# Fitting a helical minibinder to a HigA antitoxin

How do you hold a protein surface where oily and charged groups sit side by side? Hydrocarbon tends to favor burial, while charges and backbone carbonyls need partners to replace the water they give up. That is the problem posed by our target, a HigA family addiction module antitoxin from Propionibacteriaceae, possibly just one domain of it.

Here is the target: MTTLGATVAAPIHPGEILMEELLIPLGISQRRLSVATGLSLQEISELVHCKCRITSDLAHRLAAYFGTSDQFWFDLQDSYDLESAEAACLC

And here is our starting minibinder, 78 residues long: QKKEEERKRRRRRAKERIMERLLNDLARNAEQQFREFVEVAASGGGPAEVVEVYLEKLLVRLKLILIIILYFWKILLQ

Predicted structure:
């Protein structure tokens, strides 16, 4: 029975949300974001390429810039972690 | 190919839920952000550079809210 495994949504990394749903639609470059948040270009690049996790520092700085809560970013990471673990178990 | 289409639909729905949460979060914070802007302006505006930075952030957030509202409105009109 391929019960819950077949219904699991593909994991969405917080970096995908940042790049595809925030930076691109708003026309904000990674450099502009770096200046505005104080995050280095390397940190931003790693995040948008889904190479790092949301840390407290990332969550706070992104929340302050975009007007979200810190929890929005933590929840994105938690959901990604949960769905990624579930996909690995189904393999 | 039907598995791939099902996966795409579920991923799209998951993204829609994320965008809904983002919109709700932004809307909840918008009143406070507006009050903060008014307080800065009422106190003499402070340095012009501080007001411009605050206005820039407010405009970015309002543009984002509009983008998300129009996204969901387009879905409703389908």
């Amino acid at each position: 029975m391929t019960t819950l495994g077949a219904t699991v949504a593909a994991p969405i990394h917080p970096g995908e949300i940042l790049m595809e749903e925030l930076l691109i639609p708003l026309g904000i470059s990674q450099r502009r974001l770096s200046v505005a948040t104080g995050l280095s270009l390397q940190e931003i690049s790693e995040l948008v390429h889904c190479k790092c996790r949301i840390t407290s520092d990332l969550a706070h700085r992104l929340a302050a810039y975009f007007g979200t809560s810190d929890q929005f970013w933590f929840d994105l990471q938690d959901s990604y972690d949960l769905e990624s673990a579930e996909a690995a178990c189904l393999c | 190919q039907k598995k791939e289409e099902e996966r795409k639909r579920r991923r799209r729905r998951a993204k829609e839920r994320i965008m809904e949460r983002l919109l709700n979060d932004l809307a909840r914070n918008a009143e406070q952000q507006f009050r903060e802007f008014v307080e800065v302006a009422a106190s003499g505006g402070g340095p012009a550079e501080v007001v411009e930075v605050y206005l820039e952030k407010l405009l970015v957030r309002l543009k984002l809210i509009l983008i998300i509202i129009l996204y969901f409105w387009k879905i409703l009109l389908q």

Every structure and binding effect here is a computed estimate, and none has been checked by experiment. Each trial makes swaps in the binder and is compared with the best design so far, the incumbent. Only a predicted gain is carried forward.

## The first helix and its neighbors

Trial 1 swaps R to Y at position 10 and R to F at position 11. R10 rests against the target's A9, while R11 touches A10 and I12, hydrogen-bonds to the P11 backbone and pairs with E16. Computed binding holds level. Y10 finds a hydrogen bond to the target's E83 and F11 keeps only I12, so new and lost interactions may cancel.

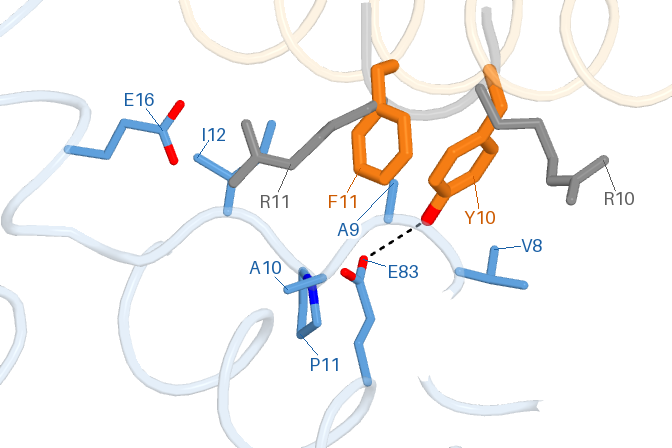
R to Y at position 10 and R to F at position 11 near the target's A9, I12, E16 and E83, with old side chains gray, new ones orange and target residues blue. Here and below, any dashes link polar atoms that lie close in one sampled model; the description keeps to bonds found in a majority of the models.

In trial 2 we have L to F at position 22 and N to S at position 29. The leucine touches the target's F72, and the asparagine hydrogen-bonds to the G67 backbone. The result is a predicted loss. Serine keeps that bond, and the ring adds the target's L22, F66 and T68. But the binder's second helix loses contacts, perhaps because the ring crowds it.

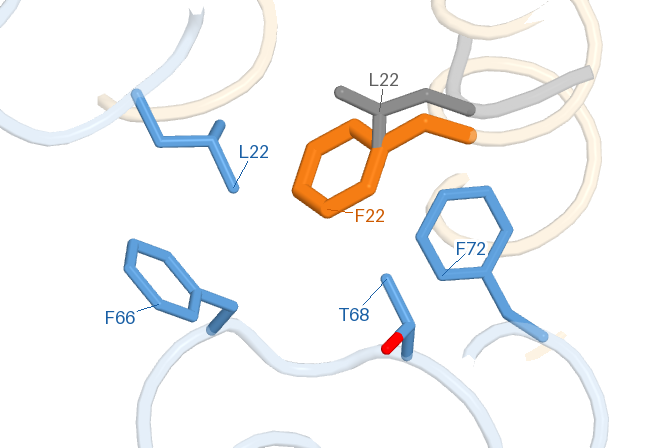
L to F at position 22, with the target's L22, F66, T68 and F72.

Trial 3 takes L to W at position 22, again beside F72, and R to V at position 61. R61 hydrogen-bonds to the backbone of the target's A64 and Y65 and lies against F66 and G67. Computed binding goes down. Tryptophan reaches the target's L22, T68 and F72, valine has no lasting contact, and the binder shifts. Added bulk or lost hydrogen bonds could be responsible.

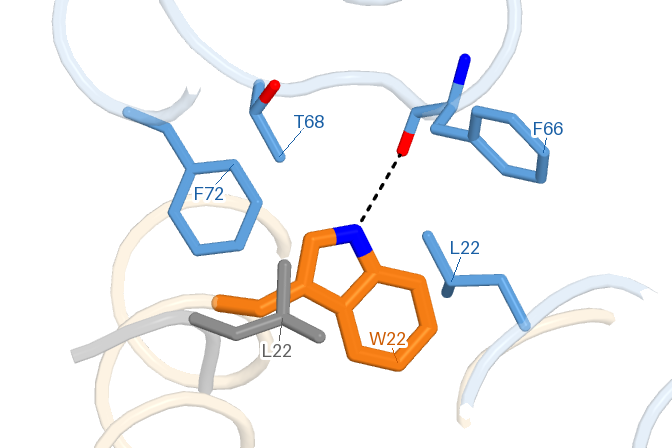
L to W at position 22, with the target's L22, F66, T68 and F72.

Trial 4 combines K to R at position 15 with L to V at position 64. K15 forms salt bridges to the target's E16 and E21, and L64 meets the target's L22 and L26. We get a predicted loss. Arginine adds a bridge to E20 and valine retains its partners, so the contacts offer little explanation; the shorter valine may fit less snugly.

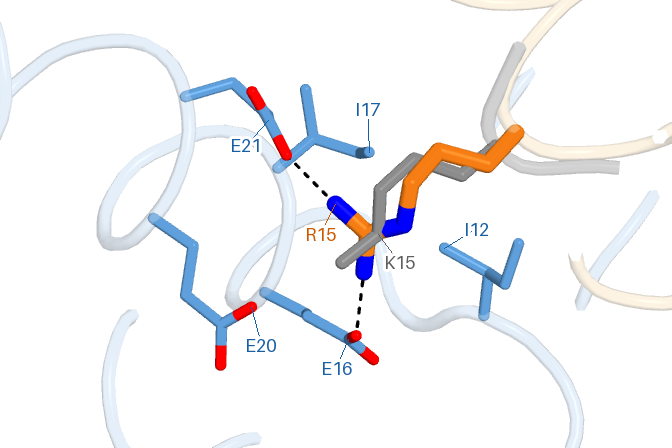
K to R at position 15, among the target's E16, E20 and E21.

For trial 5, the swaps are R to F at position 10, beside the target's A9, and I to V at position 18, nestled among I12, I17, F72 and L76. Computed binding is about the same. Phenylalanine stays on A9, and valine gives up only I12. This hydrophobic cluster seems to tolerate a slightly smaller occupant.

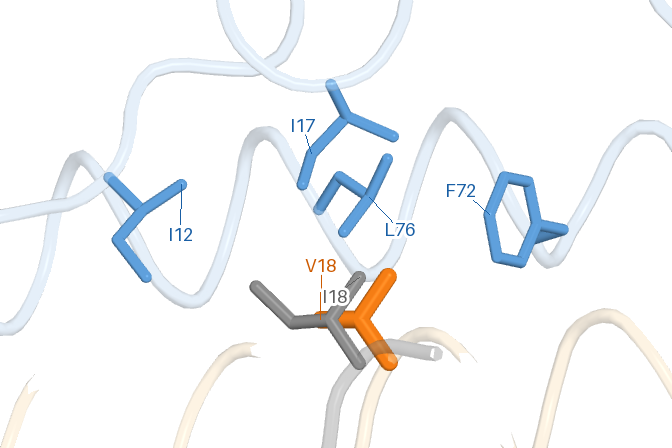
I to V at position 18, with the target's I12, I17, F72 and L76.

## The middle of the interface

Trial 6 makes L to A at position 26 and K to A at position 63. These residues touch the target's G67 and L26, respectively. Computed binding falls. Each alanine only grazes the old partner, suggesting that reach matters at one or both positions.

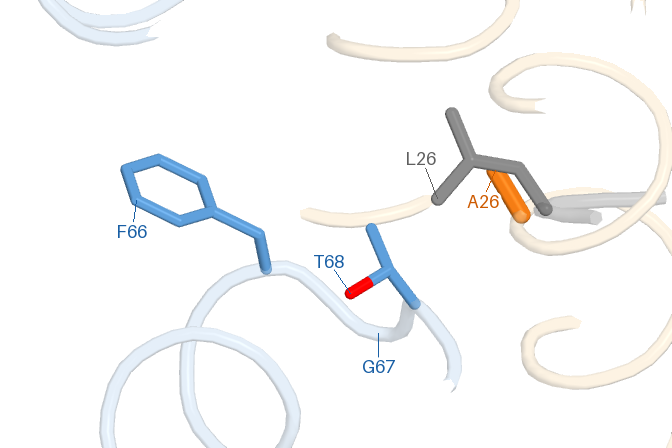
L to A at position 26, beside the target's F66, G67 and T68.

Trial 7 brings I to Q at position 18, in the target's hydrophobic cluster, and Q to L at position 33, which just brushes G67. The predicted loss is large. Glutamine retains only the target's L76, and leucine finds no stable partner. A polar amide among oily side chains is the likely problem, though the swaps are not tested separately.

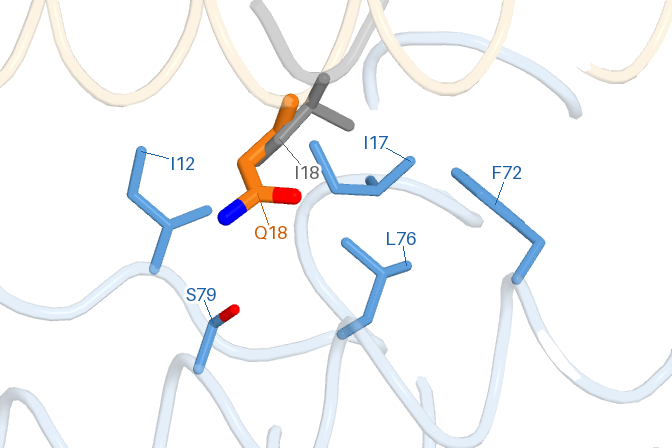
I to Q at position 18, with the target's I12, I17, F72 and L76.

Trial 8 is a single swap, V to T at position 60, which skims the target's L26, I28, R32 and Y65. Computed binding is essentially unchanged. Threonine is similarly shaped and equally loosely engaged, so its hydroxyl probably costs little here.

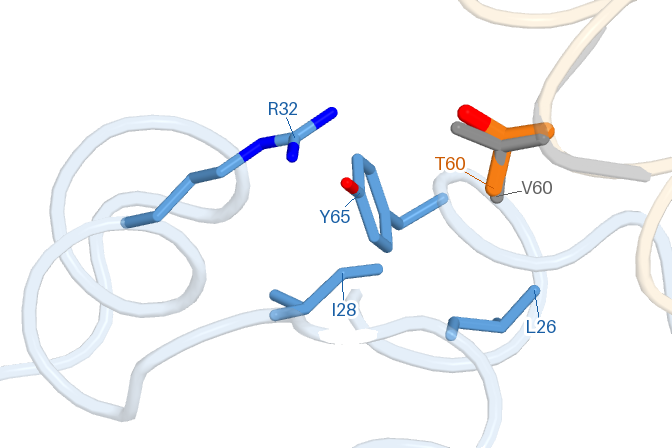
V to T at position 60, near the target's L26, I28, R32 and Y65.

In trial 9, L to A at position 22 accompanies L to F at position 26. The leucines contact the target's F72 and G67, respectively. This gives a predicted loss. Alanine still reaches F72, and phenylalanine adds T68. The ring may sit awkwardly against this loop, but the contacts do not settle the cause.

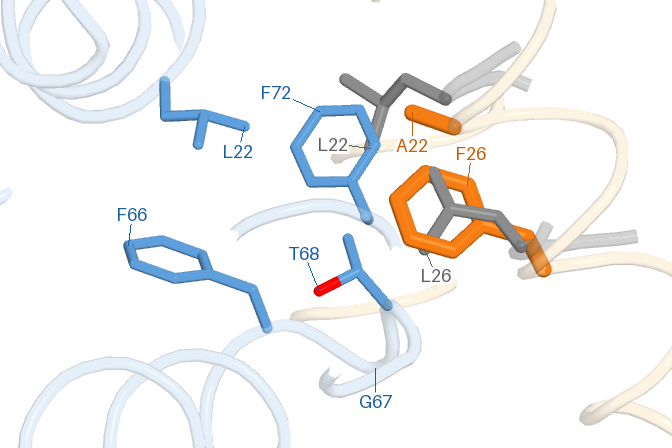
L to A at position 22 and L to F at position 26, with the target's G67, T68 and F72.

## The flanks and the backbone around Y65

Trial 10 swaps R to M at position 10, next to the target's A9. Computed binding stays flat. Methionine makes the same contact, which suggests that the charge here is dispensable.

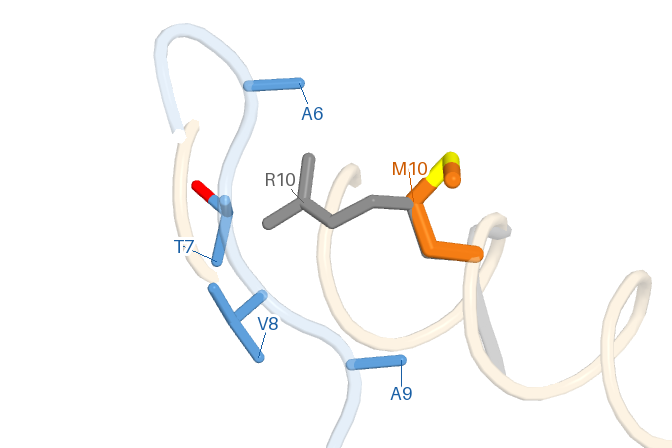
R to M at position 10, beside the target's V8 and A9.

Trial 11 swaps K to R at position 57, where the lysine only brushes the target's A64 and Y65. Computed binding goes up, and this design becomes the incumbent. Arginine lies against both residues and hydrogen-bonds to the A64 backbone. Nearby, the binder's E56 gains a hydrogen bond to Y65, and its V60 settles against I28 and Y65. The longer, broader side chain probably helps seat this stretch of helix.

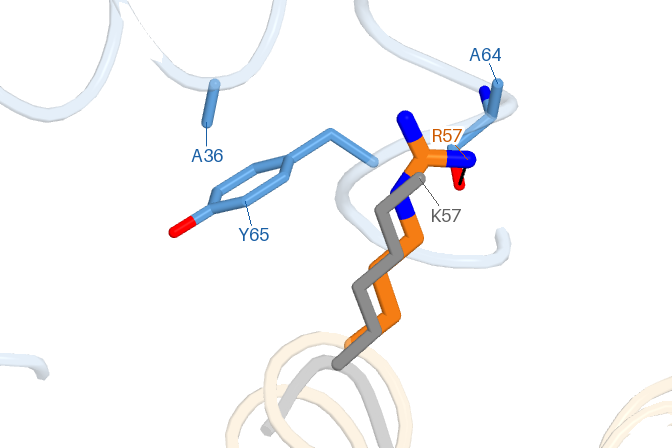
K to R at position 57, with the target's A36, A64 and Y65.

Trial 12 pairs N to L at position 29 with R to Y at position 61. Both old residues hydrogen-bond to target backbone, N29 at G67 and R61 at A64 and Y65. Computed binding drops sharply. Leucine now touches T68 and S69, tyrosine touches G67, and those bonds vanish, along with the one from the binder's R57. Backbone groups left without partners plausibly explain the damage.

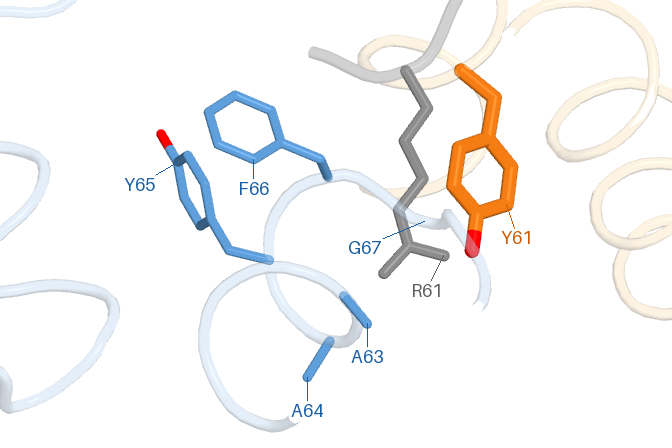
R to Y at position 61, along the target's A64, Y65, F66 and G67.

Trial 13 makes A to I at position 14, which grazes the target's I12, and K to R at position 15, which pairs with E16 and E21. There is no clear predicted change. Isoleucine contacts I12 and E83, and arginine keeps the salt bridges. The binder's R11 and I18 lose contacts, however, perhaps offsetting the additions.

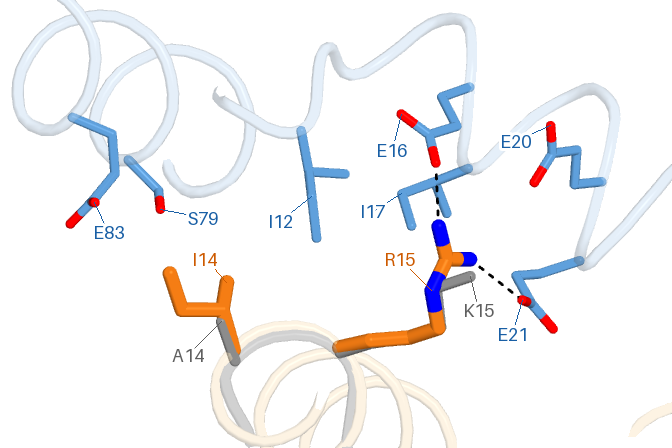
A to I at position 14 and K to R at position 15, with the target's I12, E16, E21 and E83.

## The second helix and its neighbors

In trial 14 we see R to Y at position 21 and L to R at position 64. R21 touches the target's F72 and pairs with D75, while L64 sits against the target's L22 and L26. The outcome is a predicted loss. Tyrosine turns the salt bridge into a hydrogen bond, arginine loses the target's L22, and the binder's E56 and R57 lose polar contacts. Placing a charge among leucines may contribute, as may the lost charge pairs.

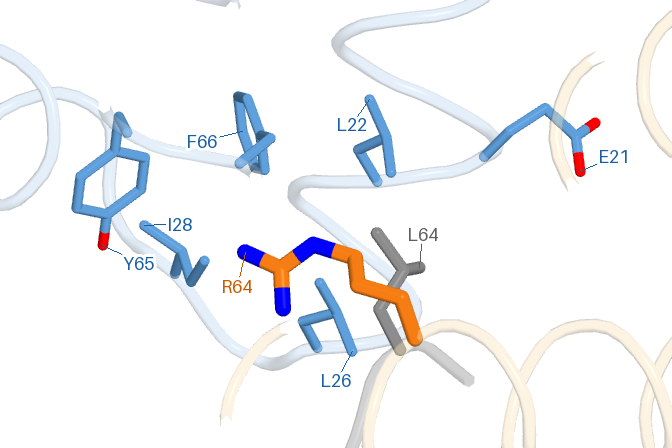
L to R at position 64, with the target's L22, L26, I28 and F66.

Trial 15 swaps E to R at position 49, which has no lasting target contact, and R to Q at position 61, the partner of the target's A64 and Y65 backbone. We get a predicted gain and a new incumbent carrying both. Glutamine preserves the contacts of position 61, R49 stays clear of the target, and the binder's R57 loses its hydrogen bond. The contacts do not explain the gain. A neutral donor might suit position 61, or added positive charge at 49 might suit this acidic target.

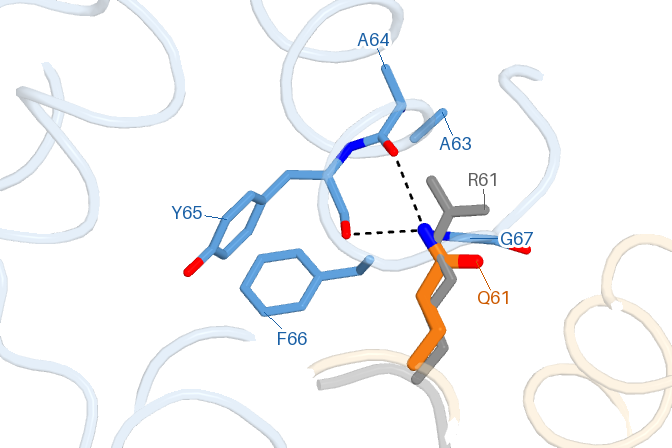
R to Q at position 61, along the target's A64, Y65, F66 and G67.

Trial 16 introduces E to P at position 6, which has no steady partner, and R to T at position 57, which lies against the target's A64 and Y65. A large predicted loss follows. Threonine hydrogen-bonds to the A64 backbone but gives up the packing, and the binder's R21 loses its bridge to D75. Proline makes no contact, yet it can disrupt a helix, so either swap could be costly.

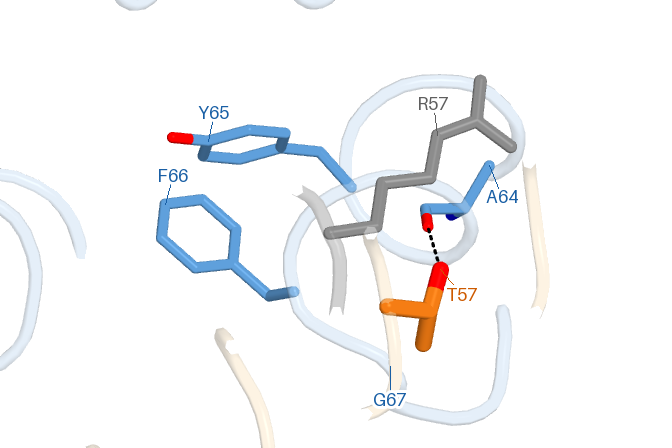
R to T at position 57, beside the target's A64 and Y65.

Trial 17 returns to V to T at position 60, where valine now sits against the target's I28, Y65 and F66. Computed binding goes down steeply. Threonine merely skims the target's L26 and Y65, and the binder's E56 lets go of Y65. Compare this with the neutral result in trial 8: with the valine now packed, a hydroxyl probably costs much more.

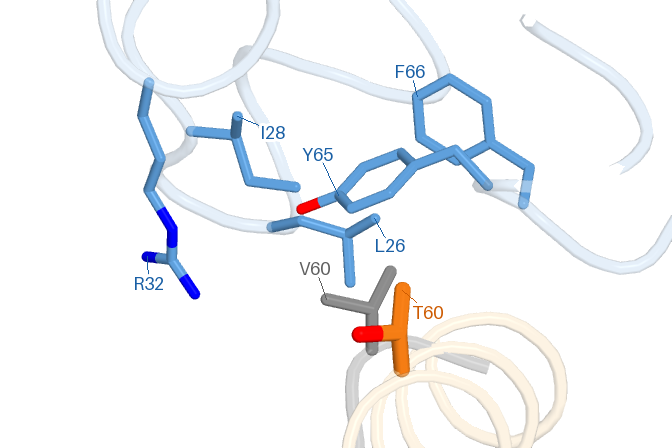
V to T at position 60, with the target's L26, I28, Y65 and F66.

Trial 18 combines L to A at position 22, currently touching the target's T68 and F72, with V to I at position 53, which lacks a stable target contact. Computed binding rises, and both swaps join the incumbent. Alanine keeps F72 and isoleucine stays off the target, so the contacts give no clear reason. A smaller residue may ease the fit, but the same alanine accompanied a loss in trial 9, and neither swap can claim the credit alone.

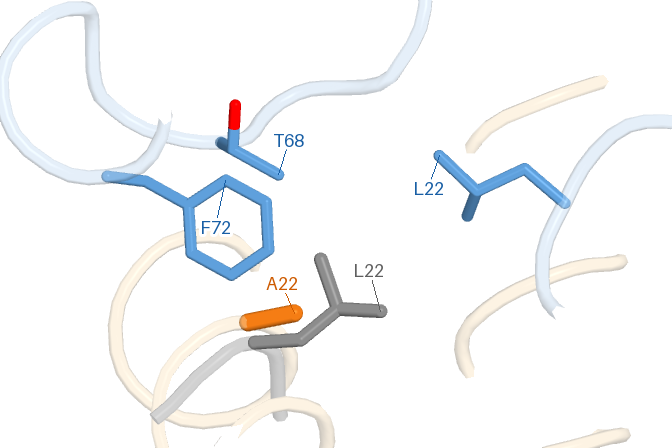
L to A at position 22, with the target's L22, T68 and F72.

## The whole interface

The best design carries the swaps from trials 11, 15 and 18, with a confidently modeled interface and a large predicted gain over the start.

Its sequence is: QKKEEERKRRRRRAKERIMERALNDLARNAEQQFREFVEVAASGGGPARVVEIYLERLLVQLKLILIIILYFWKILLQ

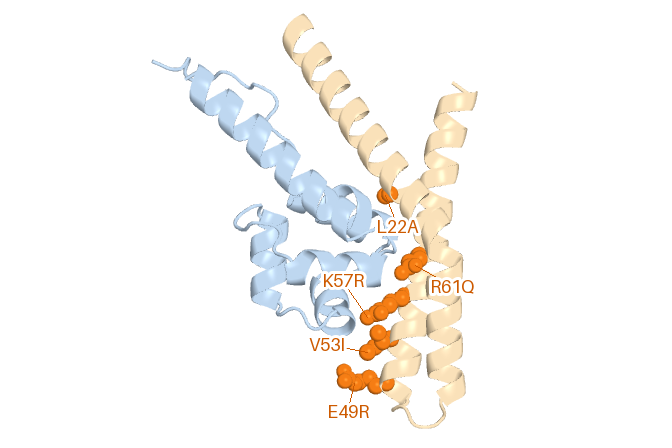
The final complex, with the target pale blue, the binder pale orange and side chains that differ from the start as orange spheres.

So what does this target want? The predictions favor hydrophobic side chains at binder position 18, among the target's I12, I17, F72 and L76; at 60, against I28 and Y65; and at 64, against the target's L22 and L26. Alanine can suffice at 22, while 26 and 63 seem best left long enough to reach the target.

Around those contacts, the models favor arginine at 57 and hydrogen-bond donors at 29 and 61 for the target's backbone from A64 to G67. The best design also keeps complementary charges: its R11 and K15 face the target's E16, its R21 faces D75, and its E56 faces R32. Position 10 appears permissive.

The predictions discourage polar groups at packed hydrophobic positions, rings at 22 or 26, lost backbone hydrogen bonds and proline within a helix. Most of those warnings rest on paired swaps. The clearest single one is threonine at 60, once that position is packed against the target.